Client: The target is a DUF1653 domain-containing protein from unclassified Ounavirinae.

Target sequence: MVQFSSKLPKYLCYKPRQGLYEVLSWCNIKVESTDEWVRGLVYRSNETGEVYSRPLTAFTENFEVFYS

Starting nanobody, numbered sequentially: QVQLQESGGGLVQAGGSLRLSCAASGNILYIYLMGWYRQAPGKERELVASILIDGSTNYADSVKGRFTISRDNAKNTVYLQMNSLKPEDTAVYYCAALVFYYDPSSGGERSPGAYWGQGTQVTVSS

A model of the two together, with the target as the first chain:
């Protein structure tokens, strides 16, 4: 599981497909199964421009995280 | 502070070959990821090929077996060898990279940056 610092990451790379993403902001995500709010990231694909969100705990070791 | 300069595009007949180059210049420490994207008129931009600093590669299914990406780390340059070209390969090809550079304003530490080239036209005639 990827470790995150208190600083906002700048980029993510999903290594298996070599996908590059720009991190836009922190977010809070409601996990429906537990009814809890968790910290996450909002990020945008460099290829398509599509915007995604994901809980911090859901980033596998297939992601590499880059800080400014 | 970092620039990507593409070259090698042009007009070629179907079945022909072209080799694209993308040279990165500036105060670069190293390049983590370089790749080629393309966009044809009226279509979304798509990844063509990319190469990580460890040498591992990724290709779009539509170009596997025909295109080969490689890099020369000493020259901060990536190449795309395009063989068996087809009219559907016609597009503007863009180089993109995630680079680390020395940034004095951040205390002299490595800073990541993503950069795009200006694009080079590849036209494949039937």
């Amino acid at each position: 599981m990827v470790q995150f610092s208190s600083k906002l990451p700048k980029y993510l790379c999903y290594k298996p497909r070599q996908g590059l993403y720009e991190v836009l902001s922190w977010c809070n995500i409601k996990v429906e199964s537990t009814d809890e709010w968790v910290r996450g990231l909002v990020y945008r694909s460099n290829e398509t421009g599509e915007v995604y969100s994901r809980p911090l705990t859901a980033f596998t070791e297939n992601f590499e995280v880059f800080y400014s | 502070q970092v620039q990507l300069q593409e070259s090698g595009g042009g007009l070629v007949q179907a079945g022909g070959s072209l080799r694209l180059s993308c040279a990165a210049s500036g105060n670069i420490l190293y390049i983590y990821l370089m790749g080629w994207y393309r966009q044809a008129p009226g279509k979304e931009r798509e990844l063509v090929a990319s190469i990580l600093i460890d040498g591992s590669t990724n290709y779009a299914d539509s170009v596997k077996g025909r295109f080969t990406i490689s890099r020369d780390n000493a020259k901060n340059t990536v190449y795309l060898q395009m063989n068996s070209l087809k009219p559907e390969d016609t597009a503007v090809y863009y180089c993109a990279a995630l680079v680390f550079y020395y940034d004095p304003s951040s205390g002299g530490e490595r800073s990541p940056g993503a950069y795009w080239g200006q694009g080079t036209q590849v036209t494949v005639s039937s």

Consultant: All structures and changes in binding here are computed predictions, not laboratory measurements.

Client: What does the first step, F100Y in the binder's CDR3, do?

Consultant: It scores below the starting design, which remains the incumbent. Tyrosine adds a hydroxyl to the ring, but neither design is placed reliably on the target, so contacts cannot explain the result.

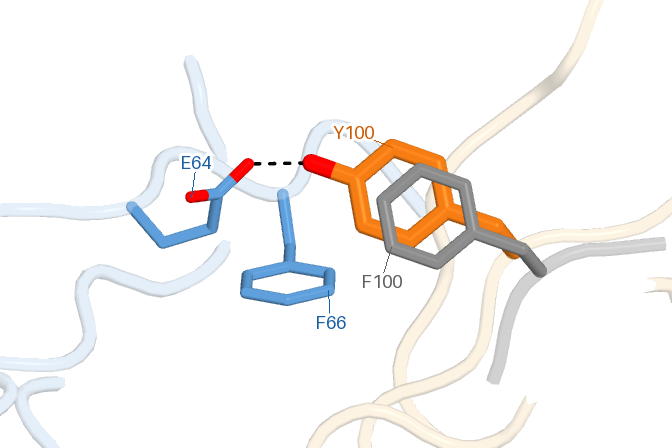
F100Y near target E64 and F66, with the old binder overlaid on the new pose, the old side chain gray, the new orange and target residues blue. The close-ups each come from a single predicted structure, whose polar contacts are dashed; the text goes by what most predictions agree on, which may be fewer bonds.

Client: What about L33I in CDR1 with F100W?

Consultant: The modelled interface deteriorates. One replacement moves a branch closer to the backbone and the other enlarges a ring. The pose stays uncertain, and their effects cannot be separated.

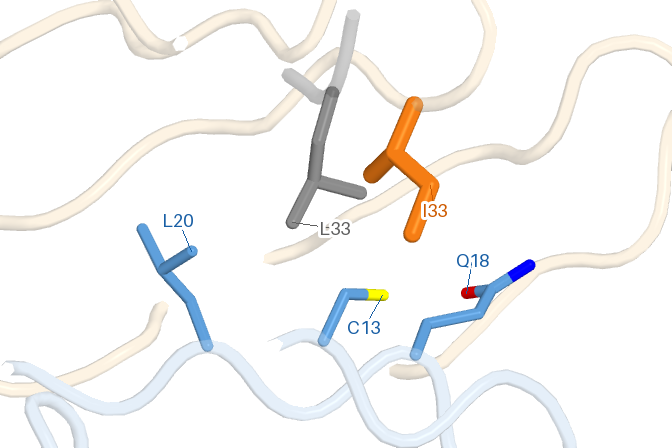
L33I beside target C13, Q18 and L20.

Client: And L52F with S56N, both in CDR2?

Consultant: This pair scores below the incumbent. It brings in an aromatic ring and an amide, with no dependable pose to show what either meets.

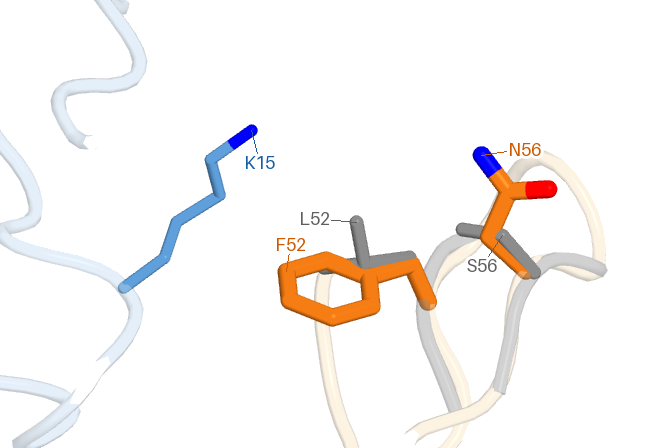
L52F and S56N near target K15, with the old binder overlaid on the new pose.

Client: How does S56Y fare alone?

Consultant: The modelled interface deteriorates again. A small polar side chain becomes a bulky aromatic one, and the binder's placement remains unresolved.

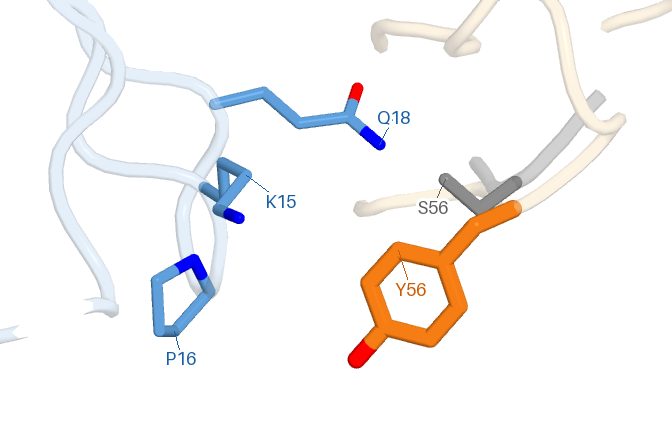
S56Y with target K15, P16 and Q18.

Client: What comes of Y32M in CDR1 with P112S in CDR3?

Consultant: Together they score below the incumbent. Methionine is more flexible than tyrosine, and serine frees the backbone from proline's constraint, but there are no trustworthy contacts to interpret.

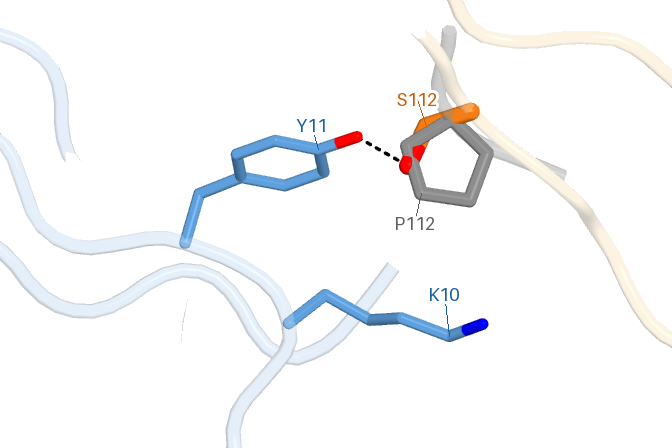
P112S near target K10 and Y11, with the old binder overlaid on the new pose.

Client: And G113W in CDR3?

Consultant: It also scores below the starting design. Tryptophan adds bulk and restricts the backbone, while the docking remains doubtful.

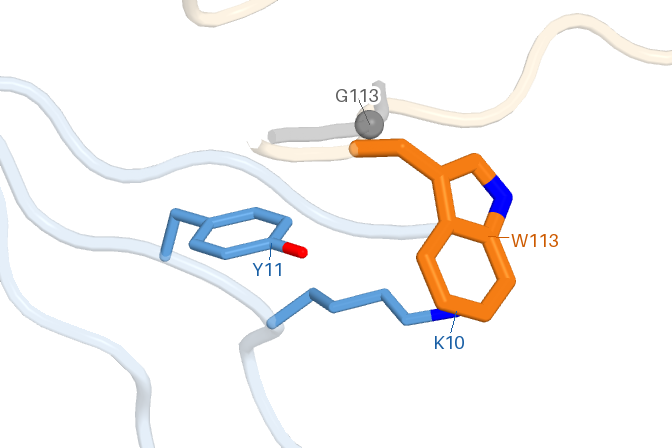
G113W beside target K10 and Y11.

Client: What happens next door, with A114V?

Consultant: The modelled interface improves, making this the incumbent. There is now a credible pose, in which binder V114 rests against target Y11 and hydrogen-bonds to it through its own backbone. Valine offers more hydrophobic surface than alanine and favors an extended backbone, and either property may suit this strand of the target.

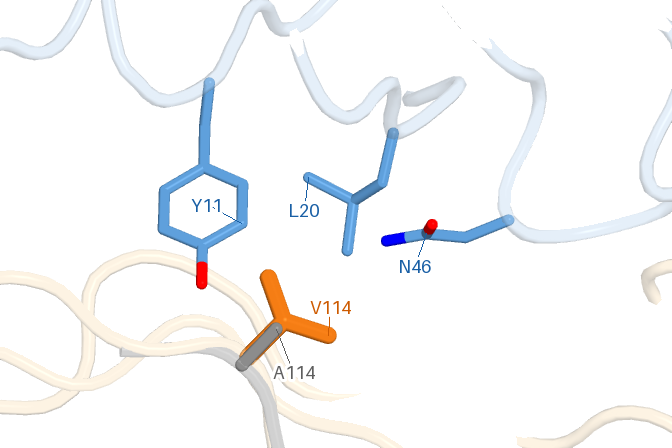
A114V with target Y11, L20 and N46.

Client: On top of that, how do F100V and G108H in CDR3 do?

Consultant: They score above the incumbent, and both carry forward. Binder V100 lies against target F66 as the phenylalanine did, so that contact does not need a ring. Binder position 108 has no consistent partner before or after. The contacts do not reveal which replacement helps.

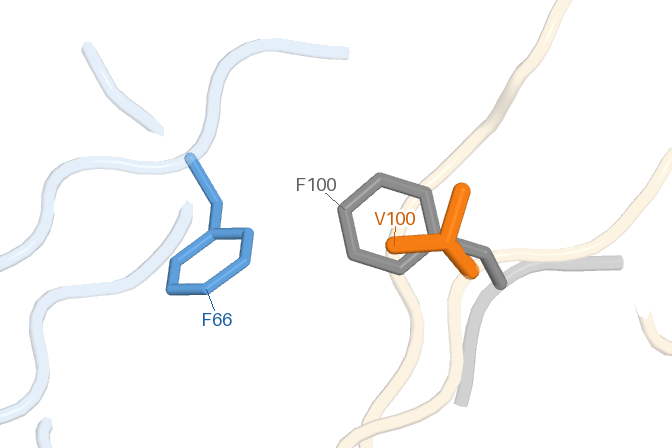
F100V beside target F66.

Client: What about S50Y in CDR2 with L98W in CDR3?

Consultant: The modelled interface deteriorates sharply, and the pose becomes unreliable. In the incumbent, binder S50 hydrogen-bonds to target Q18, while binder L98 nestles among target Y11, L20 and F66. Large rings could crowd either site, though this step cannot say which.

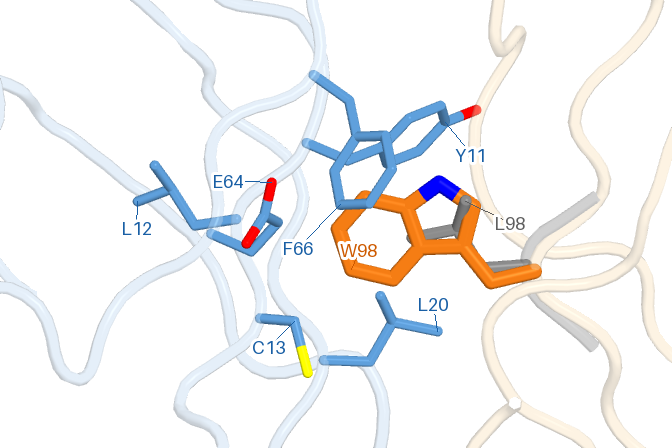
L98W overlaid on the earlier pose, among target residues including Y11, L20 and F66.

Client: And L98R with P112V?

Consultant: That scores far below the incumbent, with no clear placement. Arginine would bring a charge into the hydrophobic patch around binder L98. Valine replaces a rigid proline that touched target Y11, F66, Y67 and S68. Either could plausibly be costly.

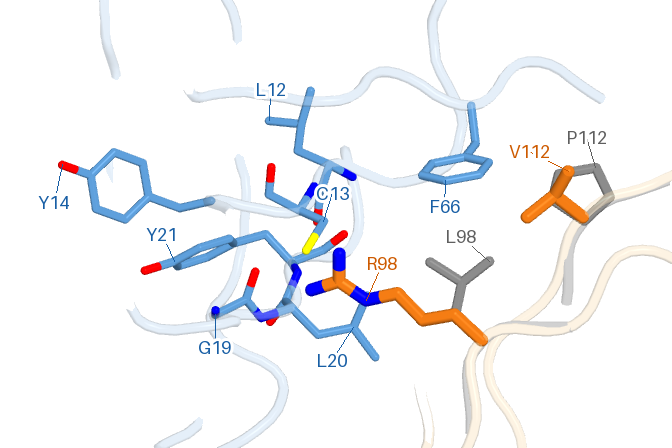
L98R and P112V overlaid on the earlier pose, with target residues including C13, L20 and F66.

Client: What does L98F do by itself?

Consultant: The modelled interface deteriorates. Phenylalanine still meets target Y11, L20 and F66, but the binder's framework loses hydrogen bonds: from R45 to the backbone of target N46 and E47, and from the binder's L47 backbone to target E47. The ring probably fits differently from leucine and shifts the binder.

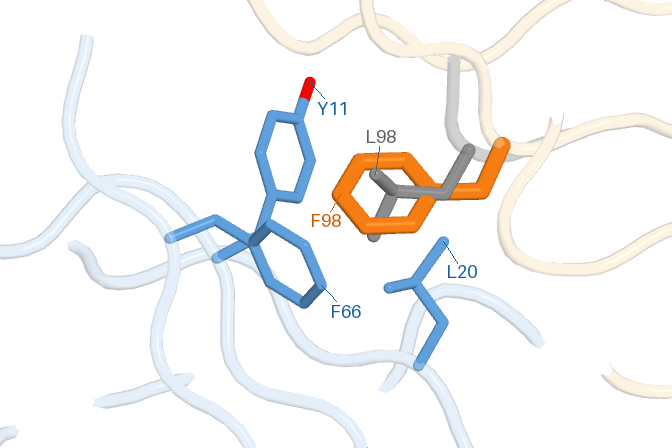
L98F among target Y11, L20 and F66.

Client: How about V114G?

Consultant: It scores below the incumbent. Glycine keeps the backbone hydrogen bond to target Y11 but gives up valine's packing against target Y11 and L20. Since valine also outscores alanine, its side chain appears to matter beyond that bond.

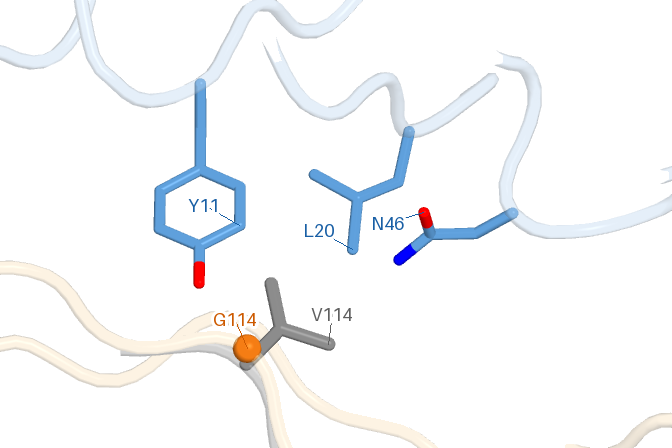
V114G with target Y11, L20 and N46.

Client: What follows from L33F with L98I?

Consultant: The modelled interface deteriorates greatly, and no reliable pose remains. Binder L33 had leaned on target Q18 and L20, sharing the latter with binder L98. Both replacements are hydrophobic, so shape is a likely problem, but neither can be blamed alone.

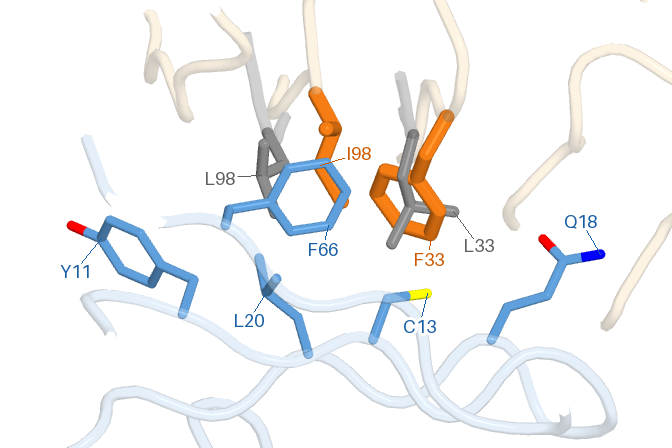
L33F and L98I with target Y11, C13, Q18, L20 and F66.

Client: And L52N in CDR2?

Consultant: This step scores below the incumbent. Leucine touches target K15 and Q18, whereas asparagine reaches only Q18. Binder W116 also loses contact with target N46. A nonpolar side chain may better suit the hydrocarbon stretch of that lysine.

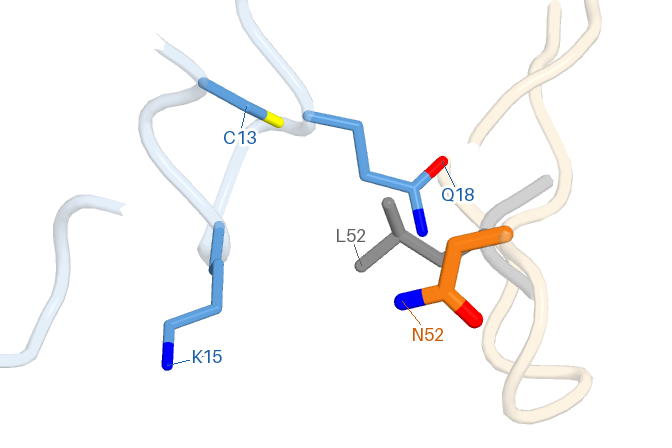
L52N near target C13, K15 and Q18.

Client: What do E109L and R110M do in CDR3?

Consultant: The modelled interface improves, and the pair joins the incumbent. Binder E109 had no stable partner, and R110 only grazed target S68. Now binder L109 sits against target E64 and F66 and forms a backbone-to-backbone hydrogen bond with target Y67, while binder M110 covers target Y67 and S68.

Other contacts rearrange. Binder Y32 gains a hydrogen bond to target E64, and binder H108 and S111 meet target Y67 and Y11, respectively. Binder L98 leaves target L20, and binder P112 stops packing against target Y11 and F66. Nonpolar side chains seem to suit this aromatic strand, and removing a negative charge near target E64 may help, but the credit belongs to the pair.

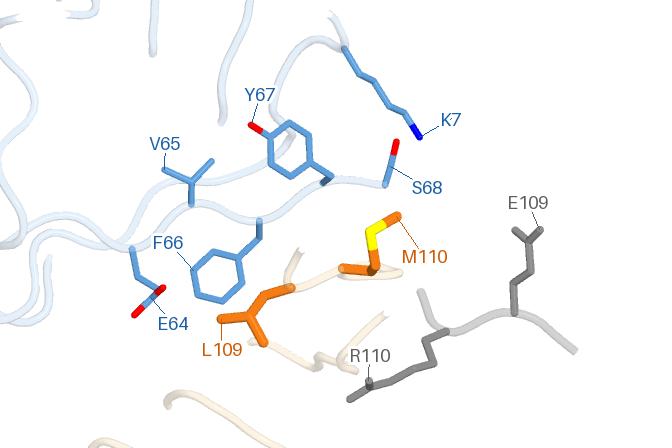
E109L and R110M with target E64, F66, Y67 and S68, the old binder overlaid on the new pose.

Client: How does L33H in CDR1 fare?

Consultant: It scores above the incumbent and is kept. Leucine was touching only target Q18. Histidine contacts target Q18 and L20 and hydrogen-bonds to the Q18 backbone. Binder S56 gains a hydrogen bond to target Q18, and binder L98 regains target L20, although binder V114 loses that same partner and binder Y32 loses its bond to target E64. Histidine probably suits this spot because it offers both a flat surface and a polar group.

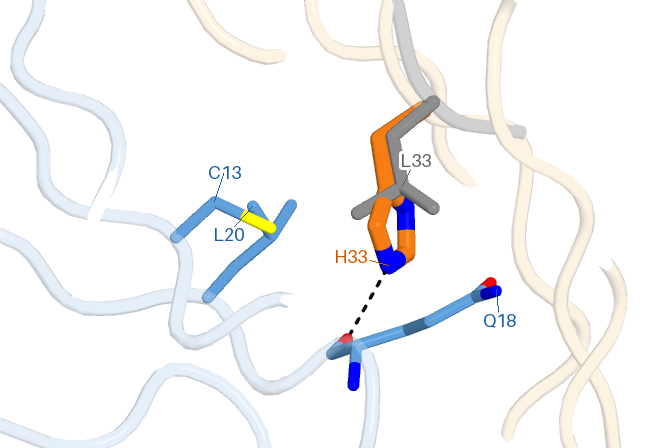
L33H beside target C13, Q18 and L20.

Client: And S50A with L52G in CDR2?

Consultant: The modelled interface deteriorates. Both smaller residues merely brush target Q18, giving up serine's hydrogen bond to it and leucine's packing against target K15 and Q18. Binder H33 bonds to target Q18 differently, losing hold of its backbone, and binder Y37 parts from target E47. Binder S56 gains a bond to the target's K15 backbone, and binder E44 moves away from the like-charged target E50, but apparently these do not compensate.

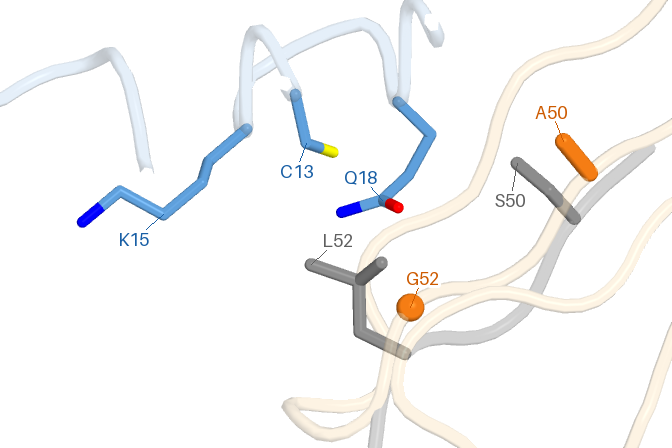
S50A and L52G near target C13, K15 and Q18.

Client: Which design is best overall?

Consultant: The one carrying L33H, F100V, G108H, E109L, R110M and A114V. It scores far above the start, and its interface is predicted with confidence.

Its sequence: QVQLQESGGGLVQAGGSLRLSCAASGNILYIYHMGWYRQAPGKERELVASILIDGSTNYADSVKGRFTISRDNAKNTVYLQMNSLKPEDTAVYYCAALVVYYDPSSGHLMSPGVYWGQGTQVTVSS

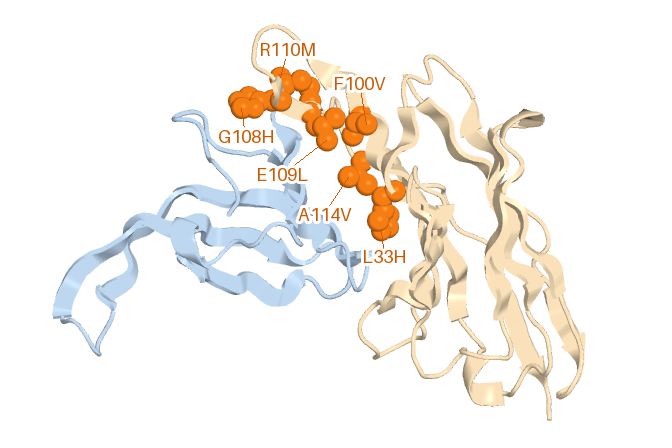
The whole final complex, with the target pale blue, the binder pale orange and the replaced side chains as orange spheres.

Client: So what does this target want from a binder?

Consultant: The predictions favor a CDR3 that lays aliphatic side chains over the target's strands. Binder V114 against target Y11, and binder L98 among target Y11, L20 and F66, have the support of single replacements. Binder V100, L109 and M110 cover the target's stretch from E64 to S68, though their evidence comes from paired steps. Backbone hydrogen bonds to target K10, Y11 and Y67 accompany this packing.

Around target Q18, the predictions favor hydrogen-bonding partners, namely binder H33, S50 and S56, with nonpolar binder L52 reaching target K15. The binder's framework contributes too, with R45 and L47 holding the target's loop at N46 and E47.

They disfavor glycine at binder position 114, asparagine at 52 and phenylalanine at 98. Shrinking 50 and 52 together is also costly, and every steep decline involves replacing L98 alongside another residue, so that leucine is best left in place.